A binder for this site on RuvC, the bacterial crossover junction endodeoxyribonuclease, faces a mixed chemical problem. It has to cover nonpolar side chains on helices while accommodating charged residues and the polar backbone of nearby loops. Burying the first kind of surface is generally favorable, but burying the second has a cost unless new partners replace the displaced water.

Target sequence: MIILGIDPGLSLTGWGVVEAFSRDKVNPLQYGCIKTMPSVPLIQRLQTINTKLQSVIDKYKPEVASIEELFFFKATKSIAAVGQTRGAIILTASLNKIPLFEYNPKSVKTALTGYGSADKYQMQRIVKTFLRLKEIPKPDDAADALAIAVCHVNTINWNANNNNNASVFLKNKVFKESAKPNLLKKLFSL

Starting minibinder, 65 residues: DDDEFDHATDEDADSPQGLLVVVGMRSWIASVRRRARARGATRLSADDKAYLRSRHRLLRAVFLQ

Predicted complex (target, then binder):
Amino acid sequence: MIILGIDPGLSLTGWGVVEAFSRDKVNPLQYGCIKTMPSVPLIQRLQTINTKLQSVIDKYKPEVASIEELFFFKATKSIAAVGQTRGAIILTASLNKIPLFEYNPKSVKTALTGYGSADKYQMQRIVKTFLRLKEIPKPDDAADALAIAVCHVNTINWNANNNNNASVFLKNKVFKESAKPNLLKKLFSL
Amino acid sequence: DDDEFDHATDEDADSPQGLLVVVGMRSWIASVRRRARARGATRLSADDKAYLRSRHRLLRAVFLQ
Repeated sequence: MIILGIDPGLSLTGWGVVEAFSRDKVNPLQYGCIKTMPSVPLIQRLQTINTKLQSVIDKYKPEVASIEELFFFKATKSIAAVGQTRGAIILTASLNKIPLFEYNPKSVKTALTGYGSADKYQMQRIVKTFLRLKEIPKPDDAADALAIAVCHVNTINWNANNNNNASVFLKNKVFKESAKPNLLKKLFSL
Repeated sequence: DDDEFDHATDEDADSPQGLLVVVGMRSWIASVRRRARARGATRLSADDKAYLRSRHRLLRAVFLQ
């Protein structure tokens, strides 16, 4: 199973692609970042994110995508910008018919270290060792994206029918009986 | 042998760095056991045990040696 992990950010979006054969047999395929400059208009920054993410999708053909959940409780400098970036990414995945899964920061940390309060360096060391990388991925956003992809691997049921598990995760991430368009409304603070 | 993990981290607790392994493994063991109960299982599967052993080796490699 090929999994695309995404750490969204308007200036710097991390991405990482892994191929997983089991919870314990996971190979890194590639990782990187999408940079956009604050001096560029928002519409063009979002287009760049879409275009470069589409190139990653075309090259690696991920079967699923994983993204970190937006945590509204602790507002960042630009919660709106993060939300707009997430919307562009979610739309890109949807247009490619890639099932998208969201994980909160504690779930990502617990999946990688067993401990929901792991610090950034602990997370990076686990990602490096688990994926057998020569060095800790840089920038940090790429390491975070790989961590999100590994989180999905650890969450799915590998000894059961993967189609049933994929449906369960997708339904659990889409609230109630709502169609996929309602997910976009929720993310953009309708 | 489902009780294999009741004492799996006892030797790890011998050092301050080993406490990171203990905390992580206890959390994972509890999570895997909870998921097994939710499936109606009374025992961990061979795959669950292999997973926990692999994660124990991973945490030791990262935090101890």

All structures and binding outcomes here came from computation, with no experimental measurement behind them.

At the start, the binder's second helix lay against the target's T110 to Y115 segment. Its third helix ran from the target loop bearing R23 and D24 to the target helix bearing Q122, R125, I126, T129 and F130. Each variant was built from, and compared with, the best design so far, called the working design.

## Variant 1: Y51W

With Y51W, the modelled interface improved. The tyrosine on the binder's third helix had rested against target R23, and tryptophan kept that partner. Its broader ring system may offer a better face for arginine's flat, charged group and aliphatic stem. The substitution entered the working design.

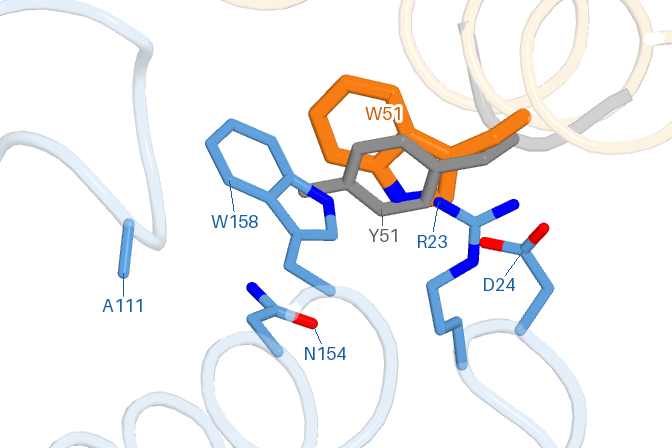
Y51W near target R23 and D24, with the old side chain gray, the new one orange and target residues blue. Here and below, any dashes link polar atoms that lie close in one sampled model; the discussion ignores those that don't recur across predictions.

## Variant 2: L59M

L59M left predicted affinity essentially unchanged. Leucine, on the third helix, had only grazed target T113 and I126, while methionine settled against T113. A flexible nonpolar chain of similar volume seemed an acceptable substitute, but the working design kept leucine.

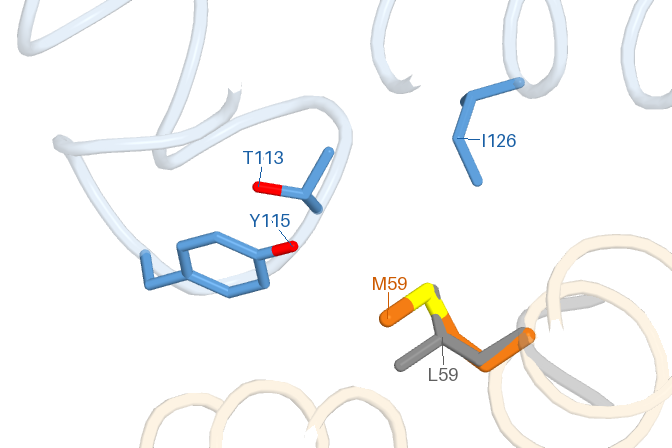
L59M beside target T113, Y115 and I126.

## Variant 3: R35D and S54K

Together, R35D and S54K were predicted to destabilize the complex. On paper both looked attractive: the first removed a second-helix positive charge near target R23, and the second turned a faint third-helix contact with target D24 into a salt bridge. However, D35 found no steady partner, and binder R55 lost its hydrogen bond to the R23 backbone. Neither substitution could be blamed individually, and both were dropped.

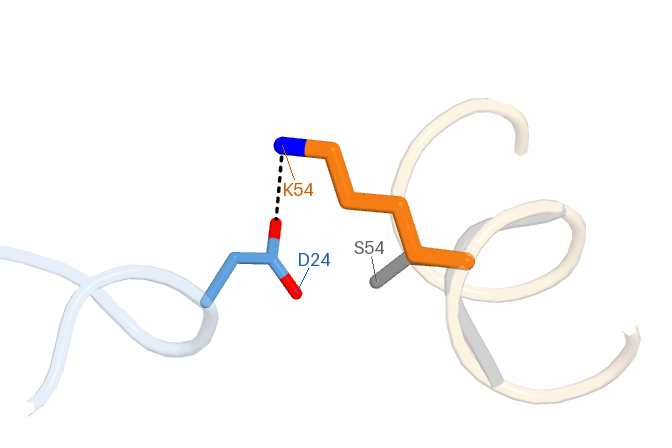
S54K next to target D24.

## Variant 4: L59V

Predicted affinity was lower with L59V. Like leucine, valine only brushed target T113 and I126. Elsewhere, binder L20 gained contact with target Y115, while binder R55 lost its bond to the target R23 backbone. Since methionine had been tolerated, valine's shorter reach or weaker preference for helices may have mattered. Leucine stayed.

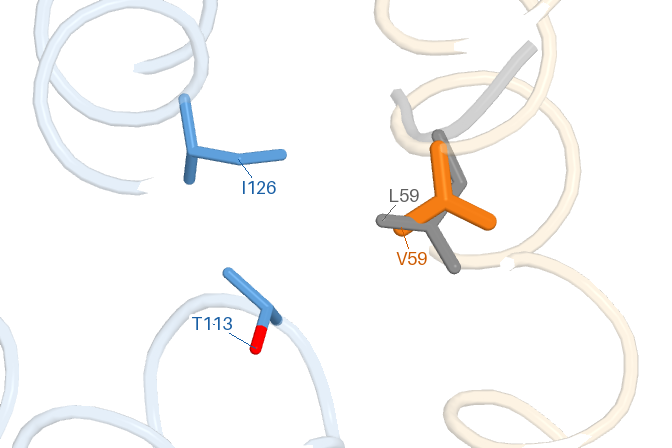
L59V with target T113 and I126.

## Variant 5: S54A

S54A made no appreciable difference to the modelled interface. Serine and alanine both lay at the edge of contact with target D24, suggesting that the hydroxyl added little. Binder D47 gained a salt bridge to target R23, while binder R55 again lost its bond to that residue's backbone, so losing this bond did not always bring a penalty. Serine was retained.

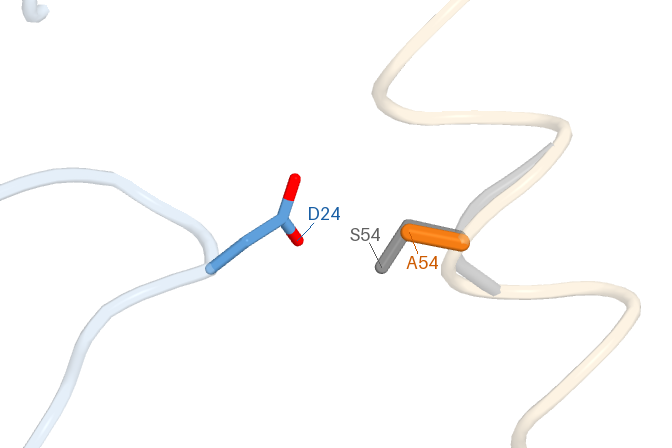
S54A alongside target D24.

## Variant 6: L20H and R55F

The modelled interface deteriorated sharply under L20H and R55F, and the binder could no longer be placed reliably. L20, on the second helix, had lightly contacted target Y115 and Q122. R55, on the third, had formed a salt bridge with target D24 and hydrogen bonds to target N154 and the R23 backbone. Phenylalanine cannot supply those bonds, a plausible cause, although histidine may also have contributed. The pair was discarded.

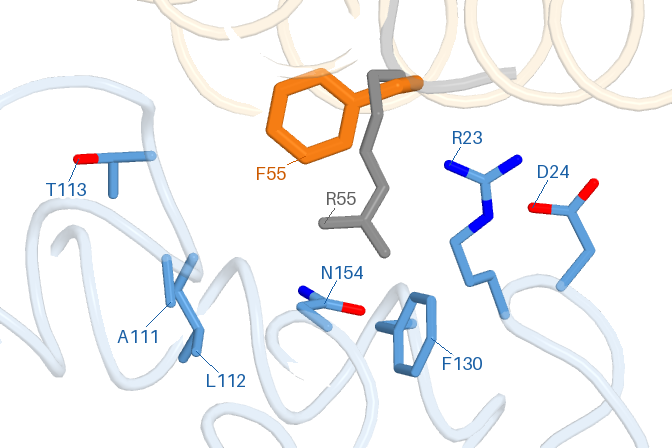
R55F among target residues including R23, D24 and N154.

## Variant 7: W28F

Predicted affinity held about level with W28F. The second-helix tryptophan had hydrogen-bonded to the backbone of target T110 and lain across L112, T113 and G114. Phenylalanine gave up that bond but covered target A111, T113 and G114, while binder R55 lost its bond to the target R23 backbone. Aromatic coverage apparently mattered more than the indole's hydrogen bond. The working design was unchanged.

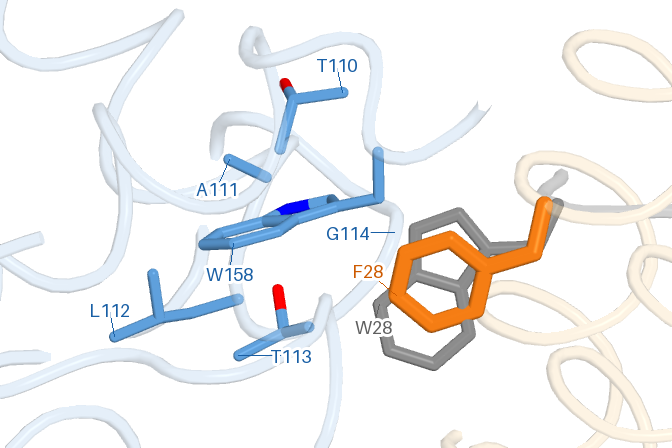
W28F against the target segment from T110 to G114.

## Variant 8: L20V

L20V was predicted neither to stabilize nor to destabilize the complex noticeably. Valine made firmer contact with target Y115 than leucine had, and binder F63 gained contact with target I126. These additions brought no clear benefit, so leucine remained.

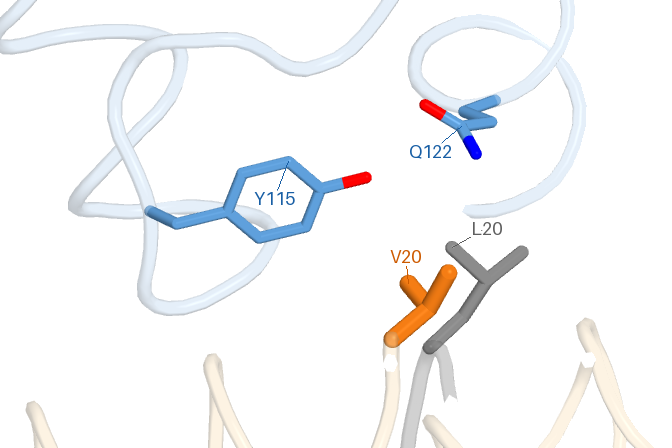
L20V near target Y115 and Q122.

## Variant 9: L58F

For L58F, predicted affinity was much lower, and no dependable binding arrangement emerged. Leucine on the third helix had nestled against target I126, T129 and F130. Phenylalanine is also hydrophobic, but its rigid, flat ring probably suited this patch less well than a compact branched chain. It was not adopted.

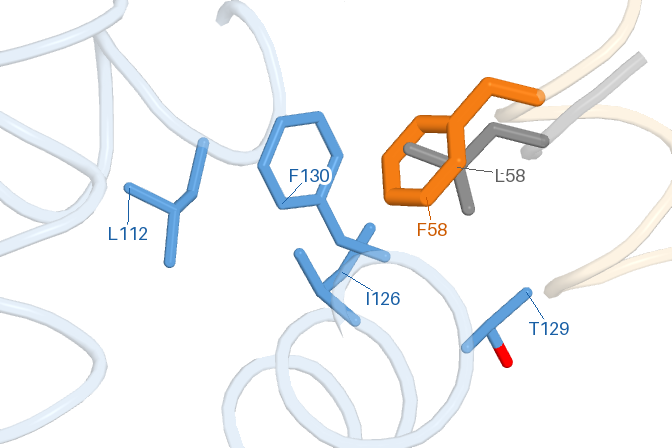
L58F facing target L112, I126, T129 and F130.

## Variant 10: V32M and W51E

Combining V32M with W51E made the modelled interface deteriorate and left the binder's placement uncertain. V32, on the second helix, had made no consistent target contact, whereas W51 had lain against target R23. Glutamate could in principle pair with arginine, but it lacks a broad aromatic face. That loss was a possible explanation, though an effect of methionine could not be excluded. Neither was kept.

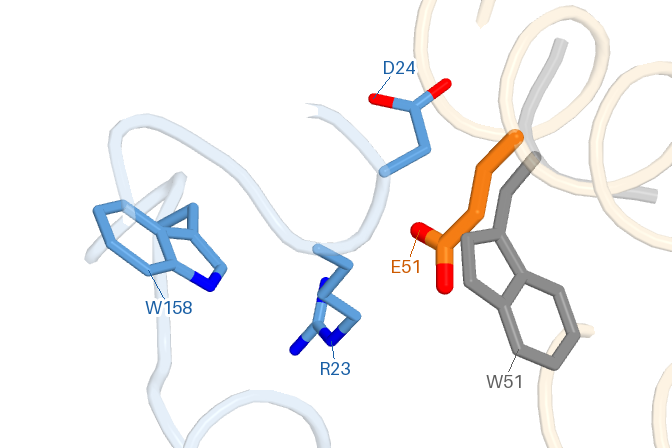
W51E near target R23, D24 and W158.

## Variant 11: S27G and W28F

S27G with W28F was predicted to stabilize the complex substantially. Serine, on the second helix, had touched target G114 and hydrogen-bonded to its backbone, whereas glycine only skimmed it. F28 covered target L112, T113 and G114, without tryptophan's bond to T110.

Because W28F alone had been neutral, the gain pointed to S27G, at least alongside phenylalanine. The lost bonds did not explain it, but removing a side chain may have let the helix sit more comfortably against the loop. Both substitutions joined the working design.

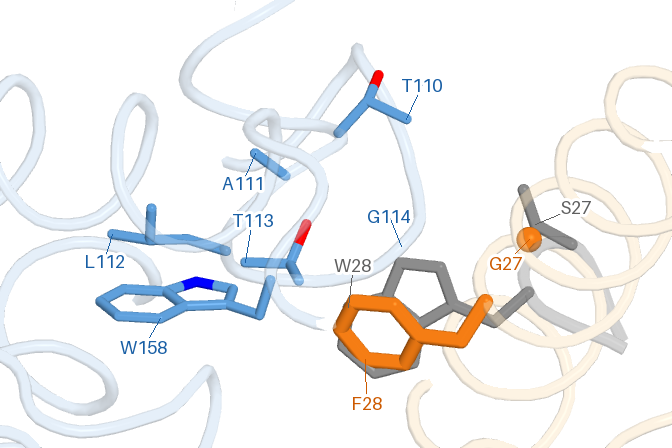
S27G and W28F beside target residues T110 to G114.

## Variant 12: V62A

Predicted affinity was higher with V62A. Near the end of the third helix, valine had pressed against target R125, I126 and T129. Alanine relinquished the packing with R125 but kept the other contacts and the backbone hydrogen bond to R125. Binder L20 now reached target Q122, and binder F63 reached target I126, suggesting that the smaller residue allowed a closer fit. V62A was carried forward.

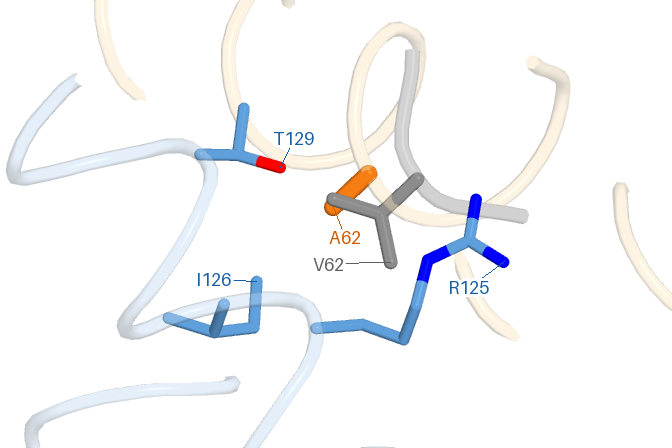
V62A facing target R125, I126 and T129.

## Variant 13: F28P and S54R

F28P and S54R were predicted to destabilize the complex severely, leaving no trustworthy pose. F28 had covered target L112 to G114, and S54 had by now been hydrogen-bonding to target D24. Proline removes the aromatic ring and tends to disrupt helices, making it a likely culprit, but arginine's share was unresolved. Both were rejected.

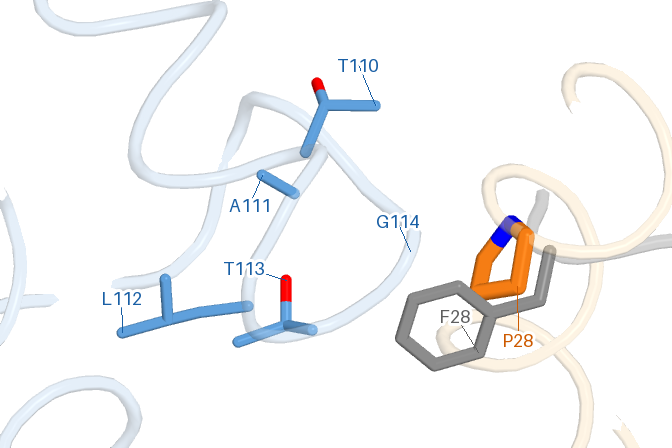
F28P near target T110 to G114, with the variant laid onto the earlier design's pose.

## Variant 14: L20F and L59F

With L20F and L59F, the modelled interface deteriorated markedly. F20 kept leucine's contact with target Q122, and F59 touched target I126 as well as T113. Binder R55 gained a hydrogen bond to target N154 and binder F63 met target R125, but binder A62 lost contact with I126. The contacts did not readily explain so large a decline, though one or both rings may have crowded the interface. Both leucines stayed.

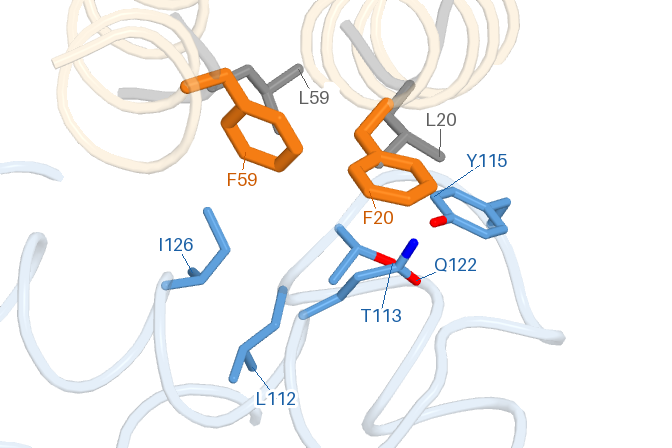
L20F and L59F among target residues including T113, Q122 and I126.

## Variant 15: G24A

G24A gave a much lower predicted affinity. This second-helix glycine had sat just within reach of target T113, G114 and Y115. Alanine contacted Y115, but binder L20, L58 and L59 lost their contacts with target Q122, I126 and T113, respectively. The added methyl group seemed to act as a wedge between the proteins, and glycine was retained.

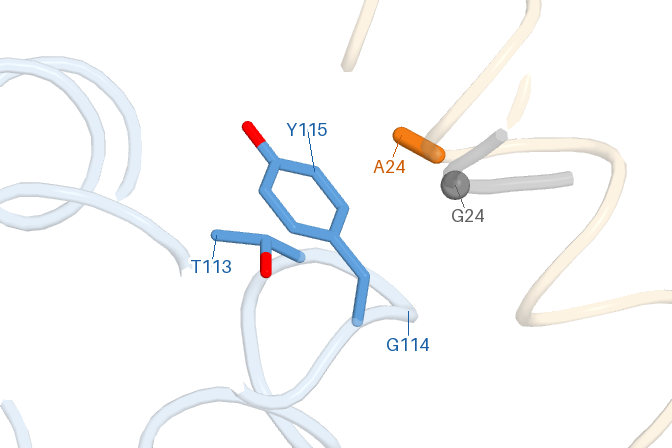
G24A against target T113, G114 and Y115.

## Variant 16: L58Y

L58Y was predicted to destabilize the complex. Tyrosine maintained contact with target T129 and F130 but lost leucine's contact with I126, and a new hydrogen bond from binder R55 to target N154 did not compensate. The decline was milder than with phenylalanine, tested on an earlier working design, but both suggested that this patch preferred leucine's shape to a ring. The substitution was dropped.

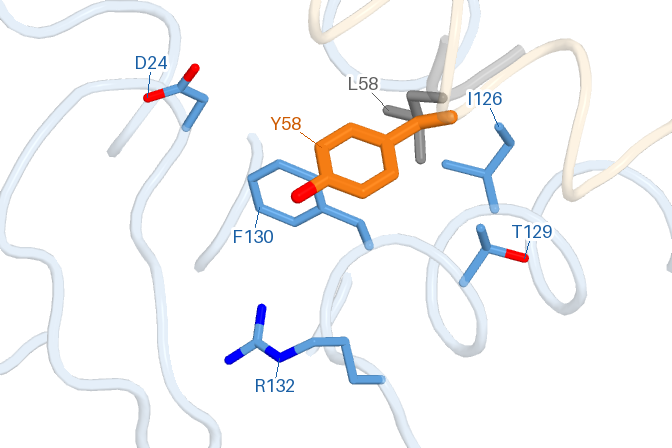
L58Y near target residues including I126, T129 and F130.

## What the target wants

The best design was variant 12, carrying S27G, W28F, Y51W and V62A. Its modelled interface was confidently placed and greatly improved over the start.

Final sequence: DDDEFDHATDEDADSPQGLLVVVGMRGFIASVRRRARARGATRLSADDKAWLRSRHRLLRAAFLQ

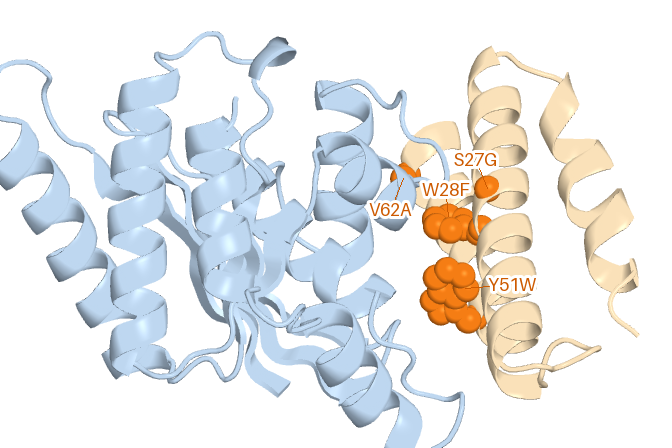
The final complex, with the target pale blue, the binder pale orange and side chains that differ from the start as orange spheres.

Along the target's L112 to Y115 segment, the predictions favored glycine at binder positions 24 and 27, with an aromatic ring at 28. Against the target's I126, T129 and F130 patch, they favored leucine at binder position 58 and a small alanine at 62, with leucine or methionine at 59 near target T113. Binder V23 and F63 contacted target Y115 and Q122, respectively, but were never varied.

At the target's R23 and D24 loop, the predictions favored tryptophan at binder position 51 and tolerated serine or alanine at 54. Keeping arginine at 55 for hydrogen bonding appeared prudent, although it was only replaced as part of a pair.

The predictions argued against even a methyl group at binder position 24, aromatic rings at 58 and valine at 59. Paired substitutions also cautioned against proline at 28, long positive side chains at 54, and phenylalanines at 20 and 59 together. Overall, the computed outcomes favored a close, uncrowded fit over simply adding bulk or salt bridges.